# Side-chain swaps in a nanobody against a YlxM family protein

An exposed phenylalanine sits on a helix of the YlxM family DNA-binding protein from Kallipyga, a turn beyond a run of acidic residues. The starting nanobody was modelled against this surface, with its CDR3 loop reaching toward the target's C-terminal helices. All structures and outcomes here were computed, not measured, and each change in binding reflects how a structure predictor rated that variant's interface.

Target sequence: MDPKIEIGLLLSAYGSLLTDNQEDLMEAYYFNDLSLQEIADNAGISKQAVSDQVRKARTKLRKMEDKVHHVEMVLACQSVIEDLDRTVNELDPENSGRIKALINQLNTILFKERREG

Starting nanobody: QVQLQESGGGLVQAGGSLRLSCAASGRRIYREAIGWFRQAPGKEREFVAAIIWLDGSTKYVDSVKGRFTISRDNSKNTVYLEMNSLKPEDTAVYYCGAISPFTLVGIDPSQFDYWGQGTQVTVSS

Numbering runs sequentially along each chain and follows no antibody scheme. Each design was built on and compared with the current lead, initially the starting nanobody.

## Ser100→Asn

In the binder's CDR3, Ser100 lay against target Arg115 and hydrogen-bonded to it. With asparagine, computed binding was about the same. The new residue still touched Arg115 without the hydrogen bond, suggesting that the bond was dispensable.

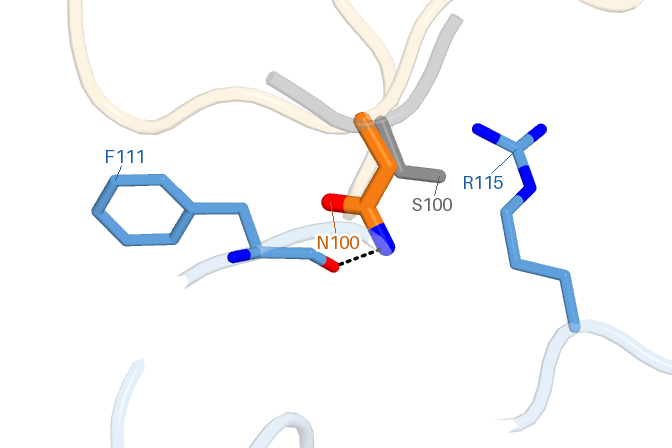
Ser100→Asn, with the old side chain in gray, the new one in orange, and target Phe111 and Arg115 in blue. Each close-up shows one of several predicted models, with close polar atoms joined by dashes; the text counts only contacts that most of the models share.

## Tyr114→Lys

Binder Tyr114, at the end of CDR3, also rested on target Arg115. The swap to lysine was neutral in the prediction. It brought like charges together, a repulsion that solvent may have softened.

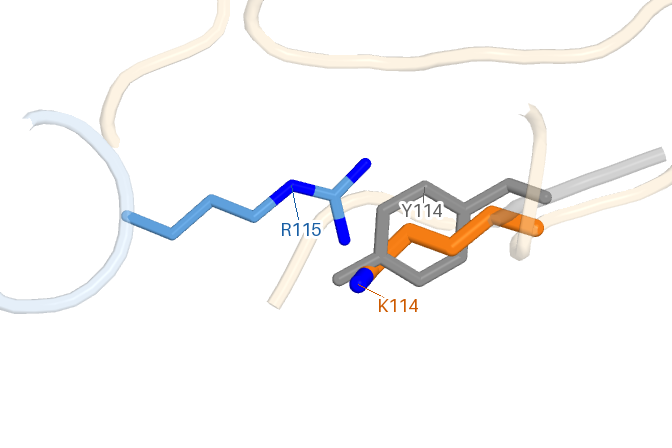
Tyr114→Lys beside target Arg115.

## Tyr114→Leu

Leucine next replaced the same tyrosine against target Arg115. This design finished level with the current lead in silico. Leucine preserved the contact, so an aromatic ring seemed unnecessary.

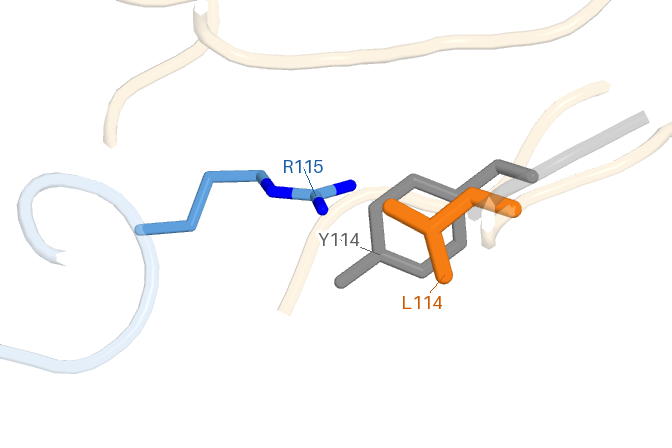
Tyr114→Leu beside target Arg115.

## Ile99→Val

This swap trimmed CDR3's Ile99, which leaned on target Phe111. Predicted binding hardly moved. Valine lost Phe111 and only grazed target Arg115, implying that the original contact contributed little.

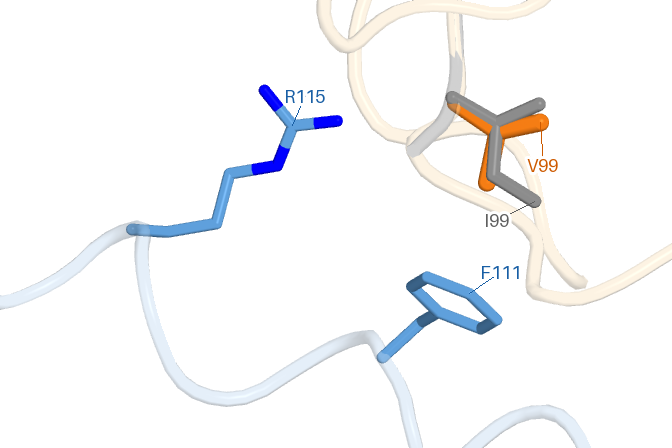
Ile99→Val with target Phe111 and Arg115.

## Phe102→Val

CDR3's Phe102 nestled among target Val74, Cys77, Gln78, Ile81 and Leu110. Valine was expected neither to help nor to hurt. It met target Gln78, Leu110 and Phe111 and made a backbone hydrogen bond to Gln78, perhaps offsetting the lost ring.

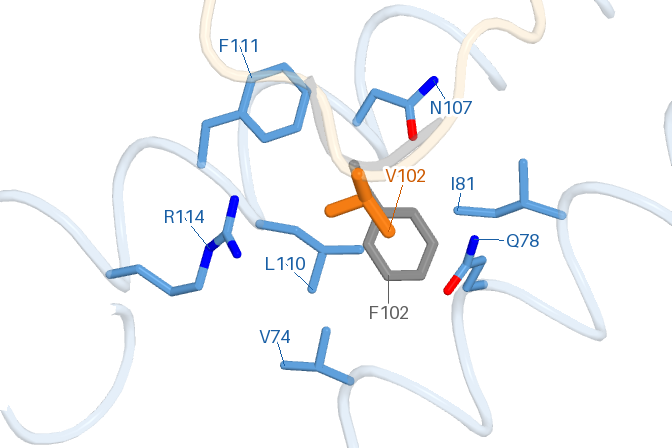
Phe102→Val among target Val74, Gln78, Ile81, Leu110 and Phe111.

## Arg27→Val and Leu54→Tyr

CDR1's Arg27 formed salt bridges with target Glu23 and Asp24, while CDR2's Leu54 fitted against target Ile5, Gly8, Leu9 and the exposed Phe31. The double swap underperformed in silico. Val27 had no lasting contact, and Tyr54 kept only Leu9 and Phe31. Lost charge pairing or a poorly fitting ring could have been responsible.

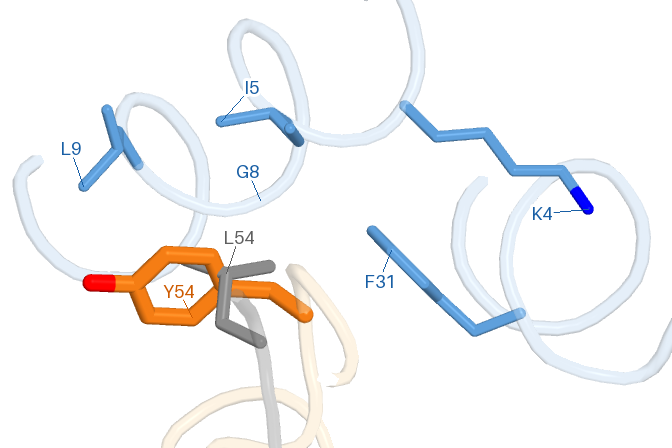
Leu54→Tyr with target Ile5, Gly8, Leu9 and Phe31.

## Arg31→His

From CDR1, Arg31 hydrogen-bonded to the target's Leu11 backbone, touched its Ser12 and paired with its Glu23. Computed binding went down with histidine. The ring bonded to Ser12 and touched target Arg114 but missed Leu11 and Glu23, probably because histidine is shorter and mostly uncharged.

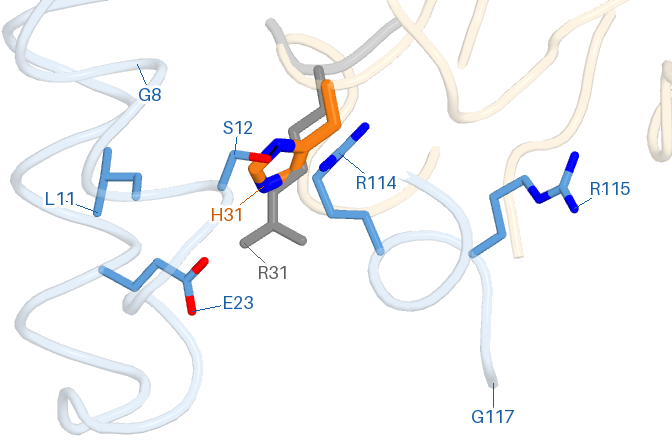
Arg31→His with target Leu11, Ser12, Glu23 and Arg114.

## Leu54→Val

Binder Leu54 was swapped alone in its niche among target Ile5, Gly8, Leu9 and Phe31. The predicted effect was negative. Valine merely brushed target Lys4 and Ile5, apparently too short to fill the hollow that a glycine leaves on a helix.

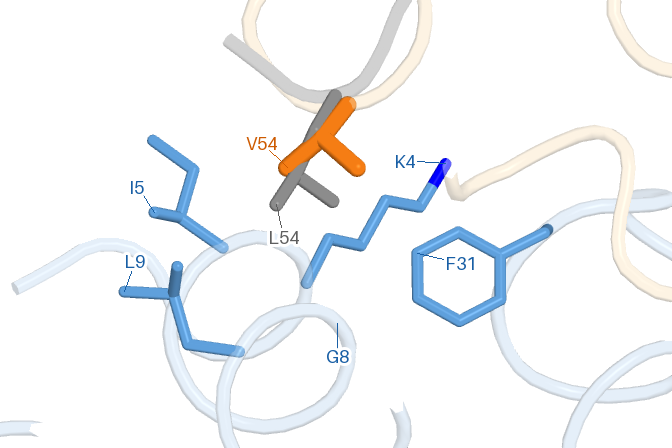
Leu54→Val with target Lys4, Ile5, Gly8, Leu9 and Phe31.

## Ser100→Gln

Glutamine replaced binder Ser100, the hydrogen-bond partner of target Arg115. The prediction was essentially unchanged. Like asparagine, glutamine kept the contact without the bond, again pointing to a tolerant position.

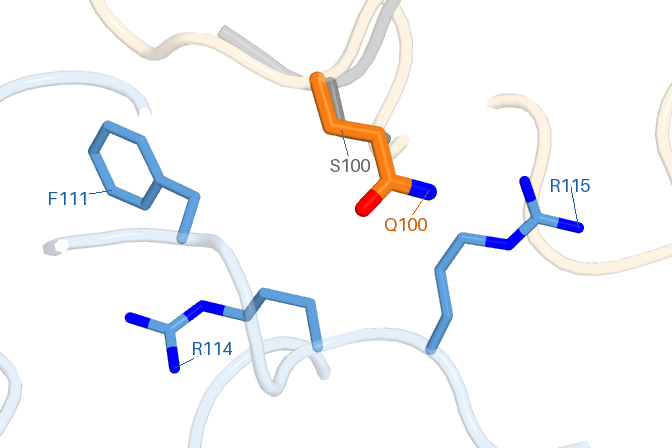
Ser100→Gln near target Phe111, Arg114 and Arg115.

## Asp55→Asn

This swap removed the charge from CDR2's Asp55, which sat against target Ile5. Computed binding held steady. Asparagine touched Ile5 too, so charge seemed unimportant here. The starting nanobody remained the current lead.

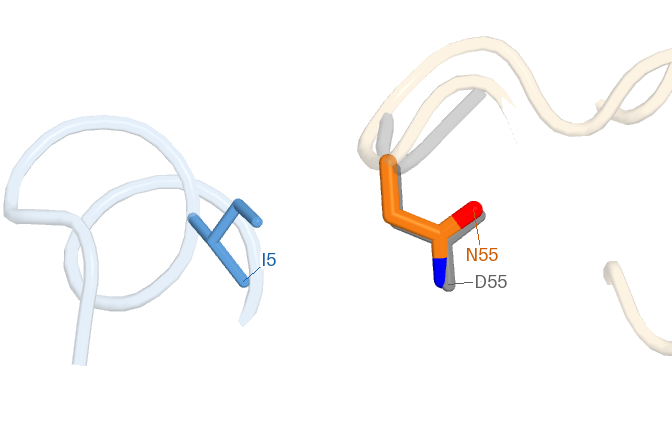
Asp55→Asn against target Ile5.

## Pro101→Gly and Gly106→Asn

In CDR3, Pro101 and Gly106 made backbone hydrogen bonds to target Arg114 and Asn104, respectively. Swapping both gave a design that came out ahead in the prediction and became the current lead.

Gly101 only skimmed target Phe111, but Asn106 settled against target Lys100 and Asn104, hydrogen-bonding to the former's backbone and to the latter. Binder Phe102 shifted onto target Leu9 and Ser12, and binder Thr103 bonded to target Glu82, while binder Arg31 lost its salt bridge. Added loop flexibility, the new amide or both may have helped, since neither swap was tested alone.

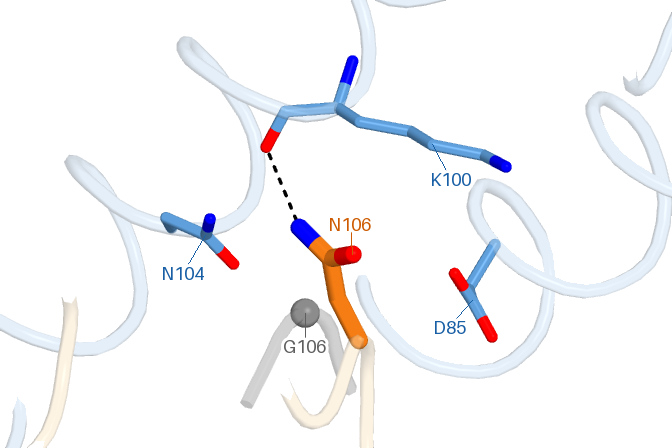
Gly106→Asn with target Asp85, Lys100 and Asn104.

## Arg28→Glu and Ile29→Asn

CDR1's Arg28 now formed salt bridges with target Glu23 and Glu113, lay near target Arg115 and made a backbone hydrogen bond to target Glu27, which binder Ile29 scarcely reached. Together, the swaps were expected to hurt. Glu28 kept the backbone bond but set a negative charge beside Glu23, while Asn29 stayed marginal. Charge reversal was the likelier cause, although it was not isolated.

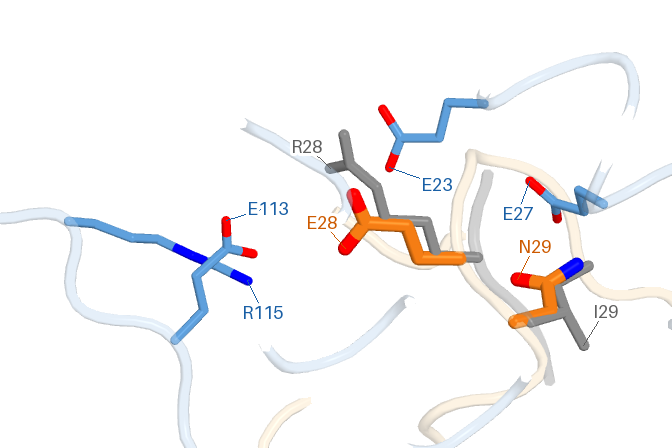
Arg28→Glu and Ile29→Asn with target Glu23, Glu27, Glu113 and Arg115.

## Tyr30→Arg and Leu54→Tyr

CDR1's Tyr30 covered target Gly8, Leu11, Glu27 and Phe31, adjoining binder Leu54 on target Ile5, Gly8, Leu9 and Phe31. This design fell far behind in the prediction. No reliable binding arrangement emerged, so its contacts could not be interpreted. Disturbing both neighbors on this largely nonpolar patch may have removed the binder's anchor.

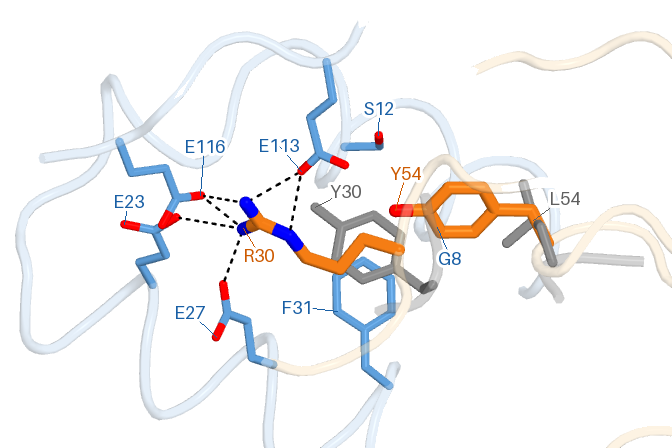
Tyr30→Arg and Leu54→Tyr with target Gly8, Ser12, Glu27 and Phe31.

## Thr103→Asn

In the current lead, CDR3's Thr103 hydrogen-bonded to target Glu82. Computed binding went up with asparagine, and the swap was carried forward. Asn103 bonded to target Asn107 instead, plausibly a good match because amides both donate and accept hydrogen bonds. Binder Arg31 also gained bonds to the target's Ser12 and Phe111 backbone.

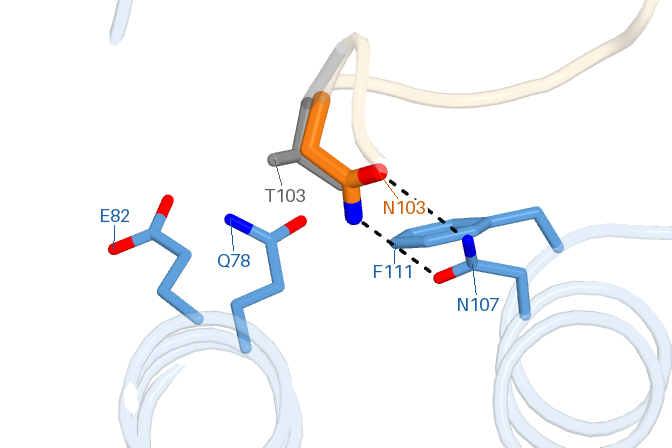
Thr103→Asn with target Gln78, Glu82, Asn107 and Phe111.

## Leu54→Phe

Phenylalanine replaced binder Leu54 against target Ile5, Gly8, Leu9 and Phe31. The predicted effect was strongly negative. The ring touched the same residues, so those contacts did not explain the drop. Its bulk may have displaced nearby CDR1, where Arg27 and Arg28 lost some polar contacts and Arg28 found others.

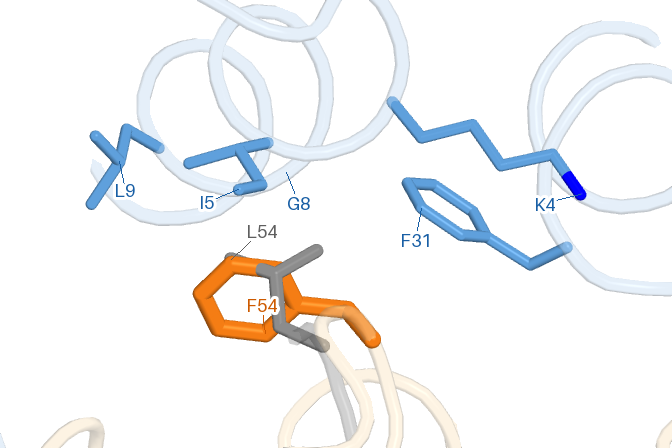
Leu54→Phe with target Ile5, Gly8, Leu9 and Phe31.

## Phe102→Thr and Asn106→Phe

Binder Phe102 lay on target Leu9, Ser12 and Phe111, and binder Asn106 bonded to the target's Lys100 backbone and Asn104. The design underperformed the current lead in silico. Thr102 traded its packing for a hydrogen bond to target Gln78, while Phe106 rested on target Ile103 and Asn104 without hydrogen bonds. Either loss could have mattered.

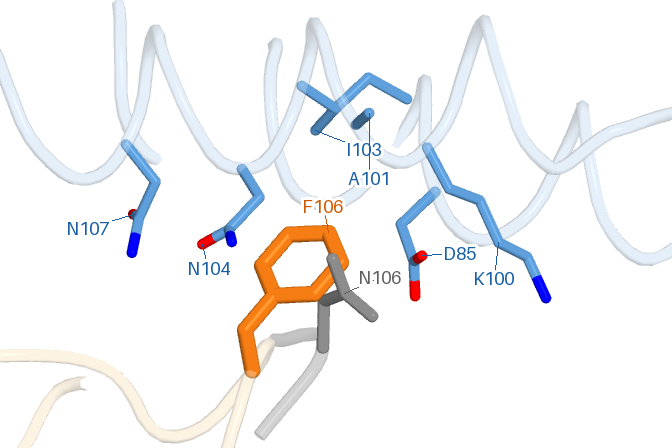
Asn106→Phe with target Lys100, Ile103 and Asn104.

## Trp53→Leu

CDR2's Trp53 had no consistent contact with the target. The leucine design outperformed the current lead in silico and replaced it. Leu53 reached target Phe31, as did binder Ile29, while binder Leu54 let go of that ring. In the binder's framework, Asn74 gained a backbone hydrogen bond to target Asn32. The smaller side chain probably let the loops close more snugly around Phe31.

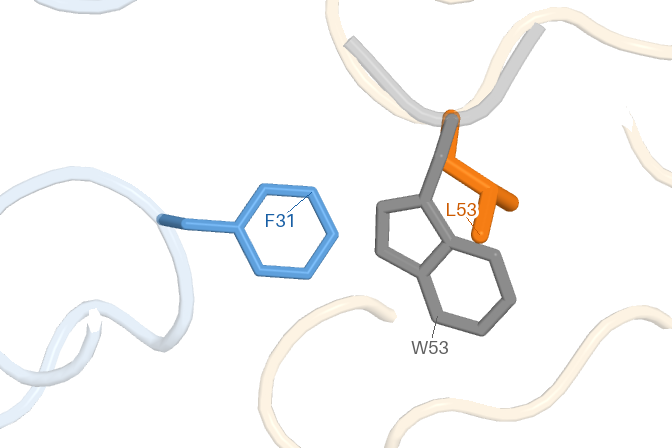
Trp53→Leu beside target Phe31.

## Trp53→Leu, Pro101→Gly, Thr103→Asn and Gly106→Asn combined

The best design overall carried these four swaps. It came out far ahead of the starting nanobody in the prediction, with a confidently modelled interface.

Final nanobody: QVQLQESGGGLVQAGGSLRLSCAASGRRIYREAIGWFRQAPGKEREFVAAIILLDGSTKYVDSVKGRFTISRDNSKNTVYLEMNSLKPEDTAVYYCGAISGFNLVNIDPSQFDYWGQGTQVTVSS

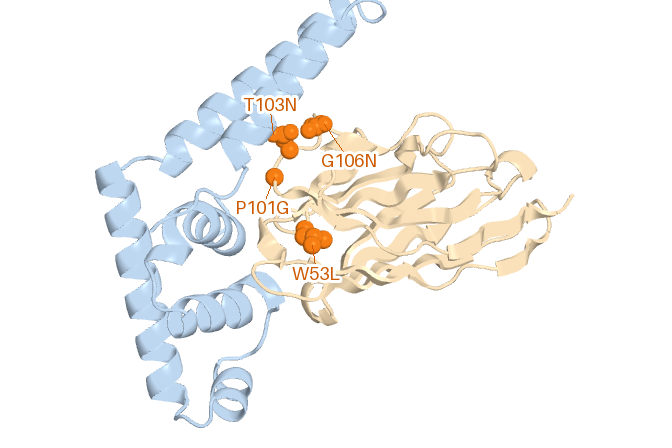
The final complex, with the target in pale blue, the binder in pale orange and the swapped side chains as orange spheres.

## What this target wants from a binder

The predictions favored close-fitting nonpolar cover for the target patch around Gly8 and Phe31, supplied by binder Tyr30, Leu53 and Leu54. Beside it, they favored keeping binder Arg27 and Arg28 opposite the acidic patch of target Glu23, Asp24 and Glu113, and the long Arg31 of CDR1 near target Ser12. In CDR3, they favored amides facing amides: binder Asn103 at target Asn107, and binder Asn106, introduced with Gly101, at target Asn104.

Binder positions 55, 99, 100, 102 and 114 tolerated the single swaps tried on the starting nanobody. The predictions argued against a shorter or aromatic residue at binder position 54 and against histidine at 31. On the weaker evidence of paired swaps, they also discouraged removing the binder's positive charge at 27 or 28, putting arginine at 30, or combining a polar 102 with an aromatic 106.